Engineer: A histidine on one strand of the target, a VOC domain-containing protein, is ringed by side chains from our starting nanobody. Both chains are numbered sequentially, with no antibody scheme.

Target sequence: MREYANQGKPVSEFKHVAPVFRVSDLDRSLSYYQSQLGFEVSFNHEGRYASVVRDGCHIHLKRASPPDRNQAAFEDEEHLDAYFEVHDAQDLASRLATAGATFSVPLRSQPYGKEFYVKDPDGYILGFVQSAVAQNT

Starting nanobody: QVQLVESGGGLVQAGGSLRLSCAASRSDVHLNLMGWYRQAPGKQRELVADIFDDGDIAYADSVKGRFTIARDNAKNTAYLQMNSLKPEDTAVYYCNALRRGRDVERLWGQGTQVTVSS

Backbone model:
Amino acid sequence: MREYANQGKPVSEFKHVAPVFRVSDLDRSLSYYQSQLGFEVSFNHEGRYASVVRDGCHIHLKRASPPDRNQAAFEDEEHLDAYFEVHDAQDLASRLATAGATFSVPLRSQPYGKEFYVKDPDGYILGFVQSAVAQNT
Amino acid sequence: QVQLVESGGGLVQAGGSLRLSCAASRSDVHLNLMGWYRQAPGKQRELVADIFDDGDIAYADSVKGRFTIARDNAKNTAYLQMNSLKPEDTAVYYCNALRRGRDVERLWGQGTQVTVSS
């Protein structure tokens, strides 16, 4: 759609995104996201619904039966439930490994950048990528 | 702004019943959770019951089997049927809702007094 009803500058249509993950044990998930993934808990409703945040990136966690999914196939396919662009993948991977995060894909170099994947306690897979810097001018 | 409008409190004899209602002032917002907390004099506020928009319900152990929560998603309204009331149920009951956004926003009603006499 063309924007012509507004006489001023265009405004962005999206404000934010927050995935909502169904987790079987919210206390376990909150502990993992804080201690192993470095998120802060910004909201917790009675151990039933919570939000974690890091650098303005929110994930909502709802205590409920997780979706029926083929975890082995998802890991073999390198499926991602969320994807984060980061400034320094090597430093982050080292810090998360030291904190005890579970990796489904260890740090590796690809033509598009450096990346790694971690799993949360319910098997959700989070990818982190440092985009490759274009060579030369 | 979204306001929660509560009704249904009052004085009742032990063994009696009351029905609390809580309606959001707007139907054009998404409240993914509605419920009640209560606070008796000298005690901390505690969860009584809540219900997600998909029908998932939680009750405090002290009210299970006596209280029933329900909601009408189209009207953003929740109901708490309180049966077999006991003097220890005496408290101010606060409607509570969660509004989903980037983070989660908690909304509170003004509170409704429930007094159960013997």

What holds them together?

Analyst: Every structure and binding outcome here is computed, not measured. That histidine is the target's His45, which the binder's Tyr37, Asp50 and Arg106 hydrogen-bond to. Beside it, CDR3 covers the target's aromatic Phe43 and Tyr49, while aspartates in CDR2 pair with the target's Arg48 and Lys62.

Engineer: What does R100Y+D103Y+R106M do in CDR3?

Analyst: Computed binding goes down sharply. The parent's Arg100 hydrogen-bonds to the target's Tyr49, Asp103 to Ser42 and Ser51, and Arg106 to His45. The mutant has no reliable placement, so I can't tell which replacement is responsible.

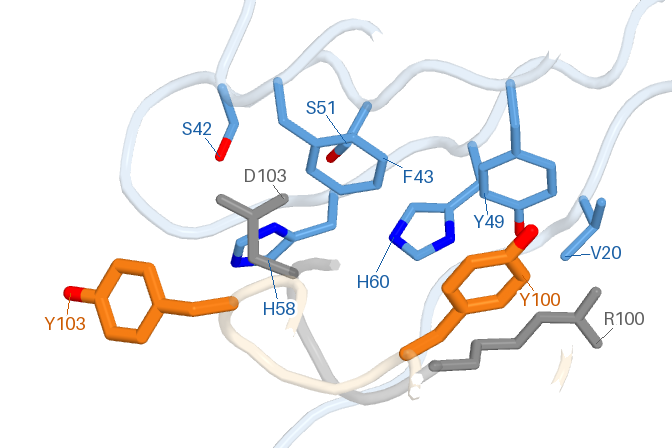
R100Y and D103Y near the target's Ser42, Tyr49 and Ser51, with old side chains gray, new ones orange and target residues blue. Throughout, dashed lines are the polar contacts of just the one model drawn; some don't hold up in repeat predictions, and the text doesn't count them.

Engineer: And L98P+R100Q, in the same loop?

Analyst: It is strongly disfavored by the calculation. The binder's Leu98 rests against the target's Phe43 and His45. Proline offers less reach and constrains the backbone, while glutamine drops the charge at 100. Either could matter, and no credible complex emerges to separate them.

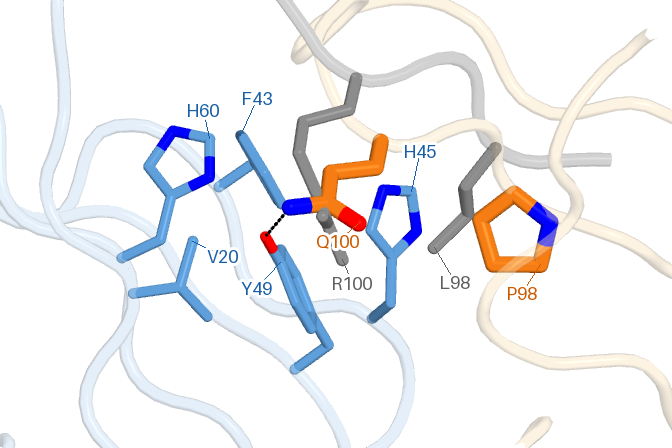
L98P and R100Q beside the target's Phe43, His45 and Tyr49.

Engineer: What about L98T+R102S?

Analyst: The modelled interaction gets weaker. Threonine is shorter and more polar than Leu98, and serine lacks the length with which the binder's Arg102 lies along the target's His16 and His58. Lost surface contact is plausible, but the mutant's position is uncertain.

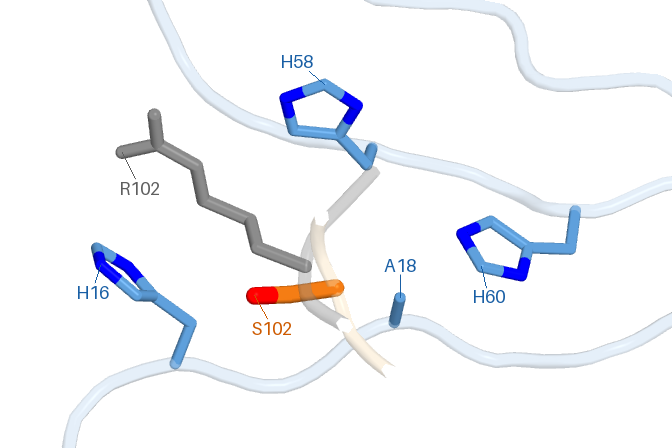
R102S laid onto the parent's pose, near the target's His16, His58 and His60.

Engineer: How does D50E+N96Q+D103S compare?

Analyst: Computed binding is essentially unchanged. The binder's Glu50 keeps the hydrogen bond to His45 and the salt bridge to Arg48, and also leans against that arginine. Gln96, like the asparagine, only grazes His45. Ser103 still bonds to the target's Ser42 but gives up Ser51 and His58, and the binder's Tyr37 loses its packing with Glu46. These changes appear tolerated together, and the parent stays.

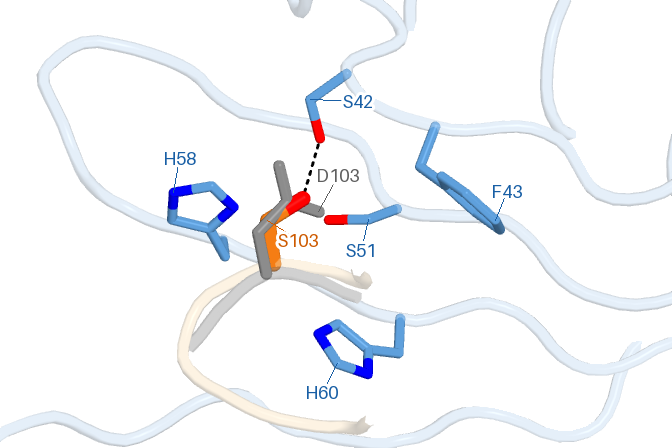
D103S with the target's Ser42, Ser51 and His58.

Engineer: Suppose we take D50Y+V104I, in CDR2 and CDR3.

Analyst: That is expected to reduce affinity. Tyrosine cannot reproduce Asp50's salt bridge to the target's Arg48, while isoleucine adds just one carbon where the binder's Val104 meets Phe43 and Tyr49. I suspect the lost charge, though there is no dependable pose to confirm it.

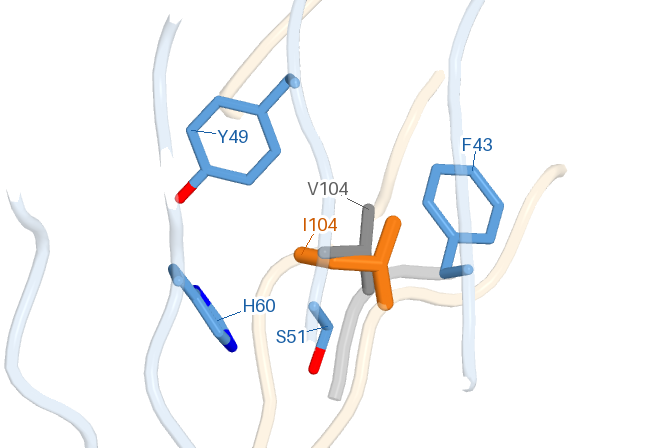
V104I beside the target's Phe43 and Tyr49.

Engineer: And A58F+L98D?

Analyst: Computed binding goes down. The binder's Ala58, in CDR2, touches Arg48, and phenylalanine adds a ring there. Aspartate puts a charge where Leu98 covers Phe43 and His45, which may be costly because burying a carboxylate strips away its water. The mutant's placement is unresolved, so that remains an inference.

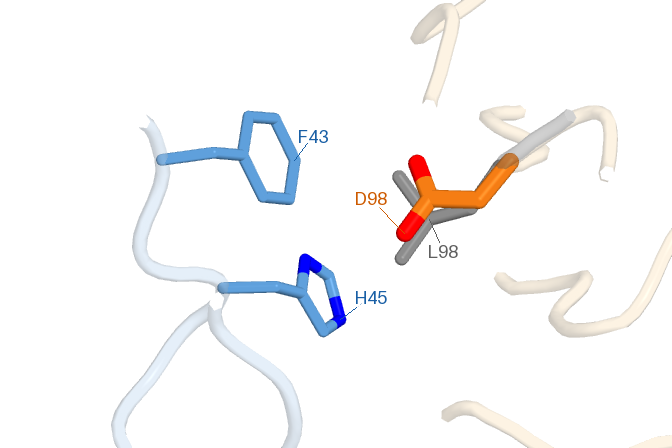
L98D laid onto the parent's pose, next to the target's Phe43 and His45.

Engineer: What happens with D50S+F52L+I57Y, all in CDR2?

Analyst: The modelled interaction gets much weaker, with no trustworthy arrangement of the chains. Serine removes the charge facing Arg48, and leucine removes the binder's Phe52 ring from among the target's Arg48, Tyr49 and Lys62. Ile57 hardly reaches the target, so the other two are likelier causes.

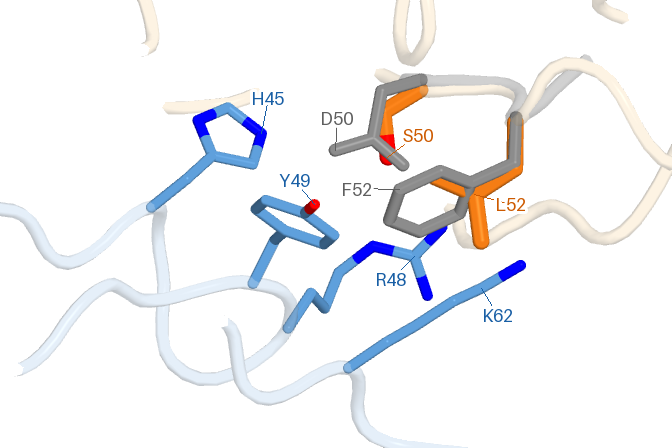
F52L and D50S laid onto the parent's pose, with the target's His45, Arg48, Tyr49 and Lys62.

Engineer: Back in CDR3, what about V104I+R106H?

Analyst: It is favored by the calculation and becomes the parent. The binder's His106 keeps the arginine's hydrogen bond to the target's His45 and now lies against that residue rather than Phe43. Ile104 holds Phe43 but leaves Tyr49. Elsewhere, the binder's Leu33 moves from His45 to Arg48, and Asp56 gains a salt bridge to Arg22 and contact with Lys62, while Arg102 loses His58 and Asp103 loses Ser42. A compact, mostly neutral ring may suit His45 better than arginine does, though both mutations arrive together.

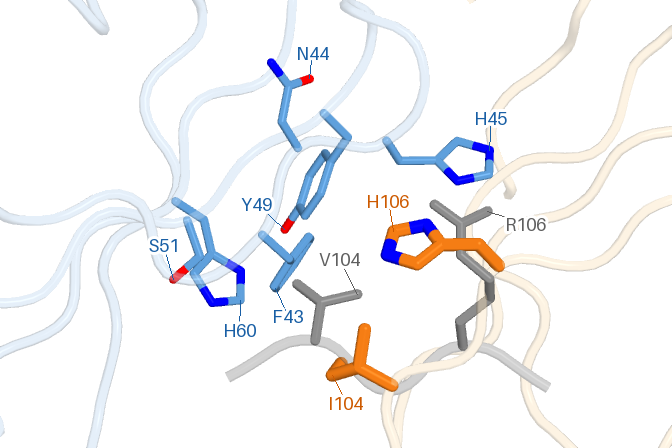
R106H and V104I near the target's Phe43, His45 and Tyr49.

Engineer: What does R100L do on that parent?

Analyst: Computed binding goes up, and the mutation is carried forward. In this parent, the binder's Arg100 has no consistent partner, whereas Leu100 settles against the target's Phe43 and Tyr49. The gain belongs to this one mutation, probably because a branched hydrocarbon covers those rings well. The earlier tyrosine and glutamine at 100 came with other changes, so they aren't clean comparisons.

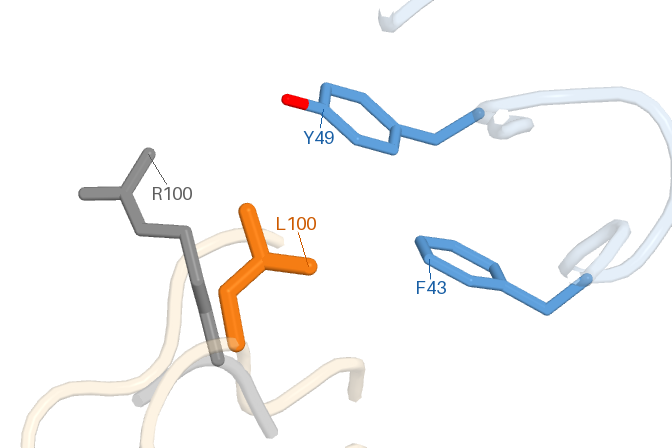
R100L with the target's Phe43 and Tyr49.

Engineer: And N96R, at the base of CDR3?

Analyst: It is expected to reduce affinity greatly. The binder's Asn96 now hydrogen-bonds to the target's His45, and with arginine there the complex has no convincing pose. Glutamine was tolerated in an earlier combination, so I infer that the space accepts an amide but not a long, charged side chain.

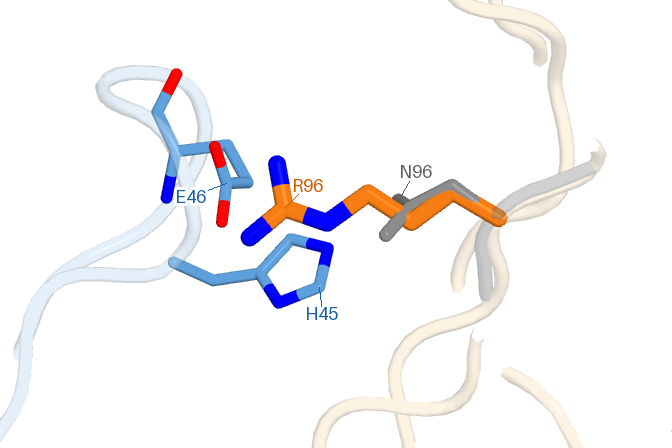
N96R laid onto the parent's pose, beside the target's His45 and Glu46.

Engineer: How about D56E+A58Y+N96H?

Analyst: The calculation disfavors it heavily. The binder's Glu56 keeps the salt bridge to Arg22 and touches Ala64, but loses Lys62. Tyr58 lies along Arg48, which alanine only brushes in this parent. His96 contacts His45 without the asparagine's hydrogen bond. The binder also shifts, separating its Leu33 from Arg48 and Leu98 from Tyr49, and breaking His106's bond to His45. Crowding at 96 would fit the arginine result, but it isn't isolated here.

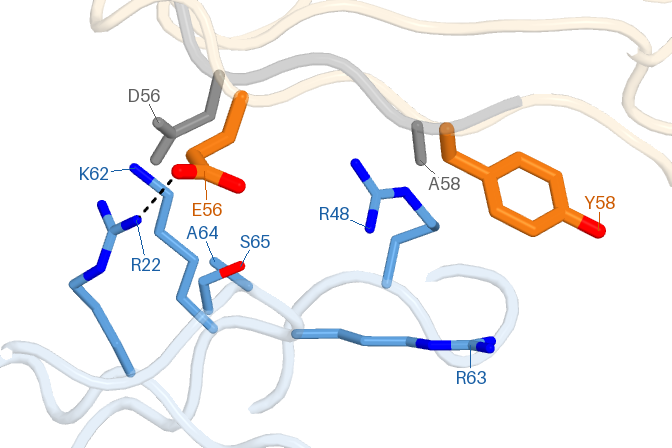
D56E and A58Y near the target's Arg22, Arg48, Lys62 and Ala64.

Engineer: What of D50W+F52D+D54L in CDR2?

Analyst: Computed binding falls steeply, and the docking is unresolved. The parent's Asp50 and Asp54 pair with the target's Arg48 and Lys62, while Phe52 sits against Tyr49 and Lys62. The mutant puts hydrophobic groups where the charges were and a charge where the ring was, presumably mismatching this surface.

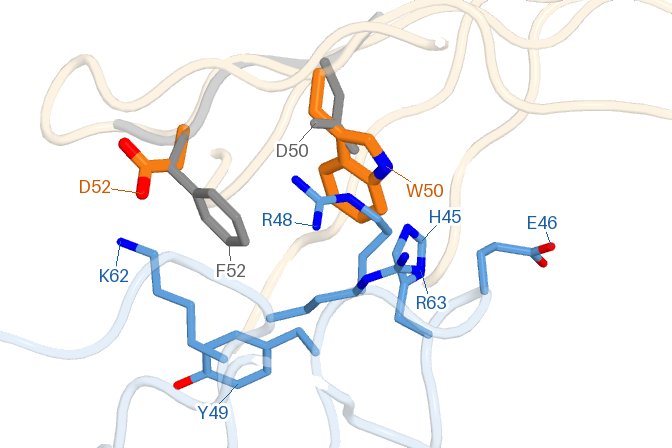
F52D and D50W laid onto the parent's pose, with the target's Arg48, Tyr49 and Lys62.

Engineer: And D56S+A97P, spanning CDR2 and CDR3?

Analyst: The modelled interaction gets far weaker. Serine cannot make Asp56's salt bridges to the target's Arg22 and Lys62, and offers little surface in exchange. The binder's Ala97 scarcely meets His45, but proline could distort the base of the loop. Without a reliable pose, both explanations stay open.

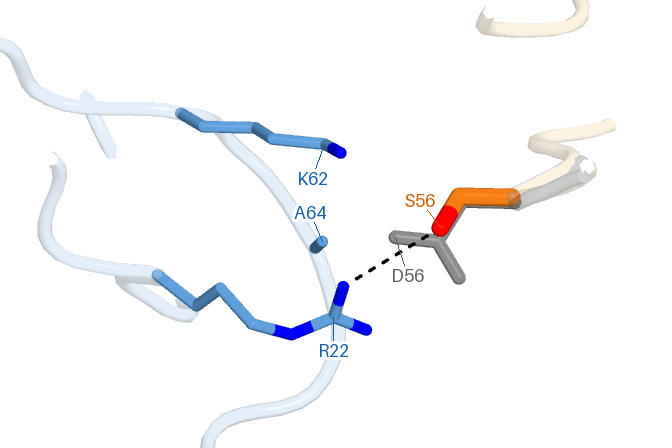
D56S near the target's Arg22, Lys62 and Ala64.

Engineer: What about D56Y+A58Y+A97V?

Analyst: This is expected to enhance affinity, and it becomes the parent. The binder's Tyr56 gives up the salt bridges but reaches a target loop, resting on Ala64 and Ser65 and hydrogen-bonding to Ser65, including its backbone. So 56 need not be acidic. Tyr58 lies against Arg48, as aromatic rings often do with arginine, and Val97 remains marginal to His45. The binder's Leu47 also gains Arg48, while Tyr37 loses packing with Glu46 and Asp50 with Arg48. Tyr58 appeared in a disfavored mutant too, so the credit goes to the combination.

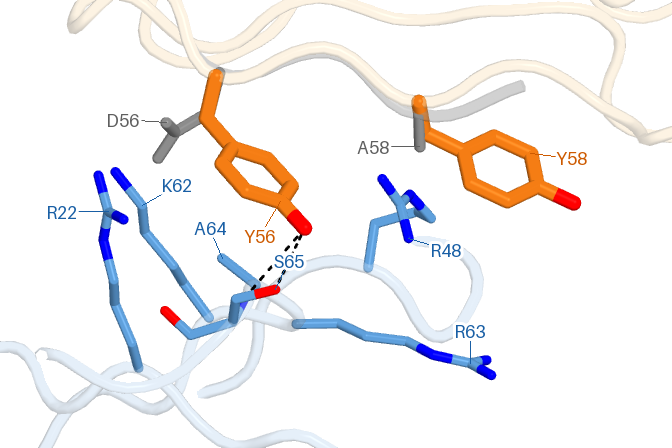
D56Y and A58Y with the target's Arg48, Ala64 and Ser65.

Engineer: What does I104V do, restoring the starting residue?

Analyst: Computed binding holds about level, so the parent keeps Ile104. Either side chain touches the target's Phe43. The extra carbon seems to matter little, which points to His106 as the likelier source of the gain from V104I+R106H.

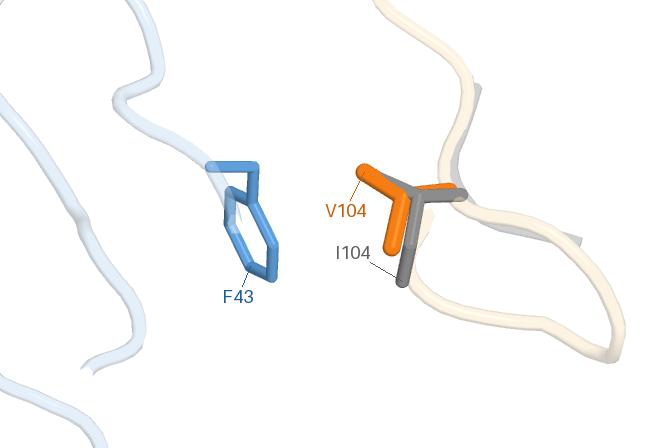
I104V against the target's Phe43.

Engineer: And D54S+L98M?

Analyst: It is strongly disfavored by the calculation. The parent's Asp54 now bridges both Arg22 and Lys62 on the target, and serine removes that charge. Methionine stays hydrophobic but is more flexible than Leu98, which fits against His45 and Tyr49. The mutant finds no dependable position, so I can't divide the loss between them.

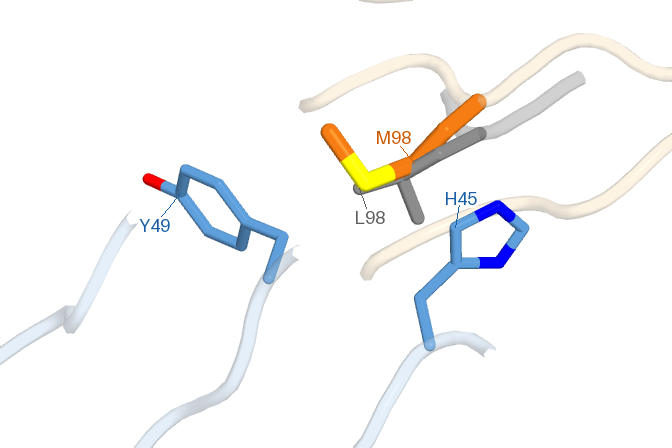
L98M beside the target's His45 and Tyr49.

Engineer: Which design comes out best overall?

Analyst: The one carrying D56Y+A58Y+A97V+R100L+V104I+R106H. Its predicted binding is far stronger than the starting nanobody's, though confidence in the modelled interface is only moderate.

Its sequence: QVQLVESGGGLVQAGGSLRLSCAASRSDVHLNLMGWYRQAPGKQRELVADIFDDGYIYYADSVKGRFTIARDNAKNTAYLQMNSLKPEDTAVYYCNVLRLGRDIEHLWGQGTQVTVSS

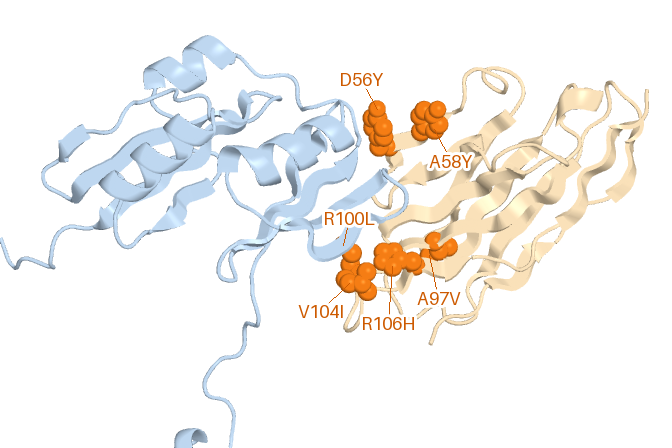
The whole final complex, with the target pale blue, the binder pale orange and side chains that differ from the start as orange spheres.

Engineer: So what does this target want from a binder?

Analyst: The predictions favor aliphatic side chains over the target's Phe43 and Tyr49: the binder's Leu98 and Leu100, with isoleucine or valine at 104. Around the target's His45, they favor modest-sized hydrogen-bonding partners, the binder's Asn96 and His106.

On the target's basic patch, they favor an acid at binder position 50 for Arg48, and Asp54 for Arg22 and Lys62, with Phe52 against Tyr49 and Lys62. Tyrosines at 56 and 58 are favored in combination, one reaching the target's Ala64 and Ser65, the other joining the binder's Leu33 and Leu47 around Arg48.

The clearest thing to avoid is arginine at 96. Computed binding also drops in every mutant that removes the acid at 50 or 54, replaces Phe52 or Leu98, or puts proline into CDR3, although each of those changes comes alongside others.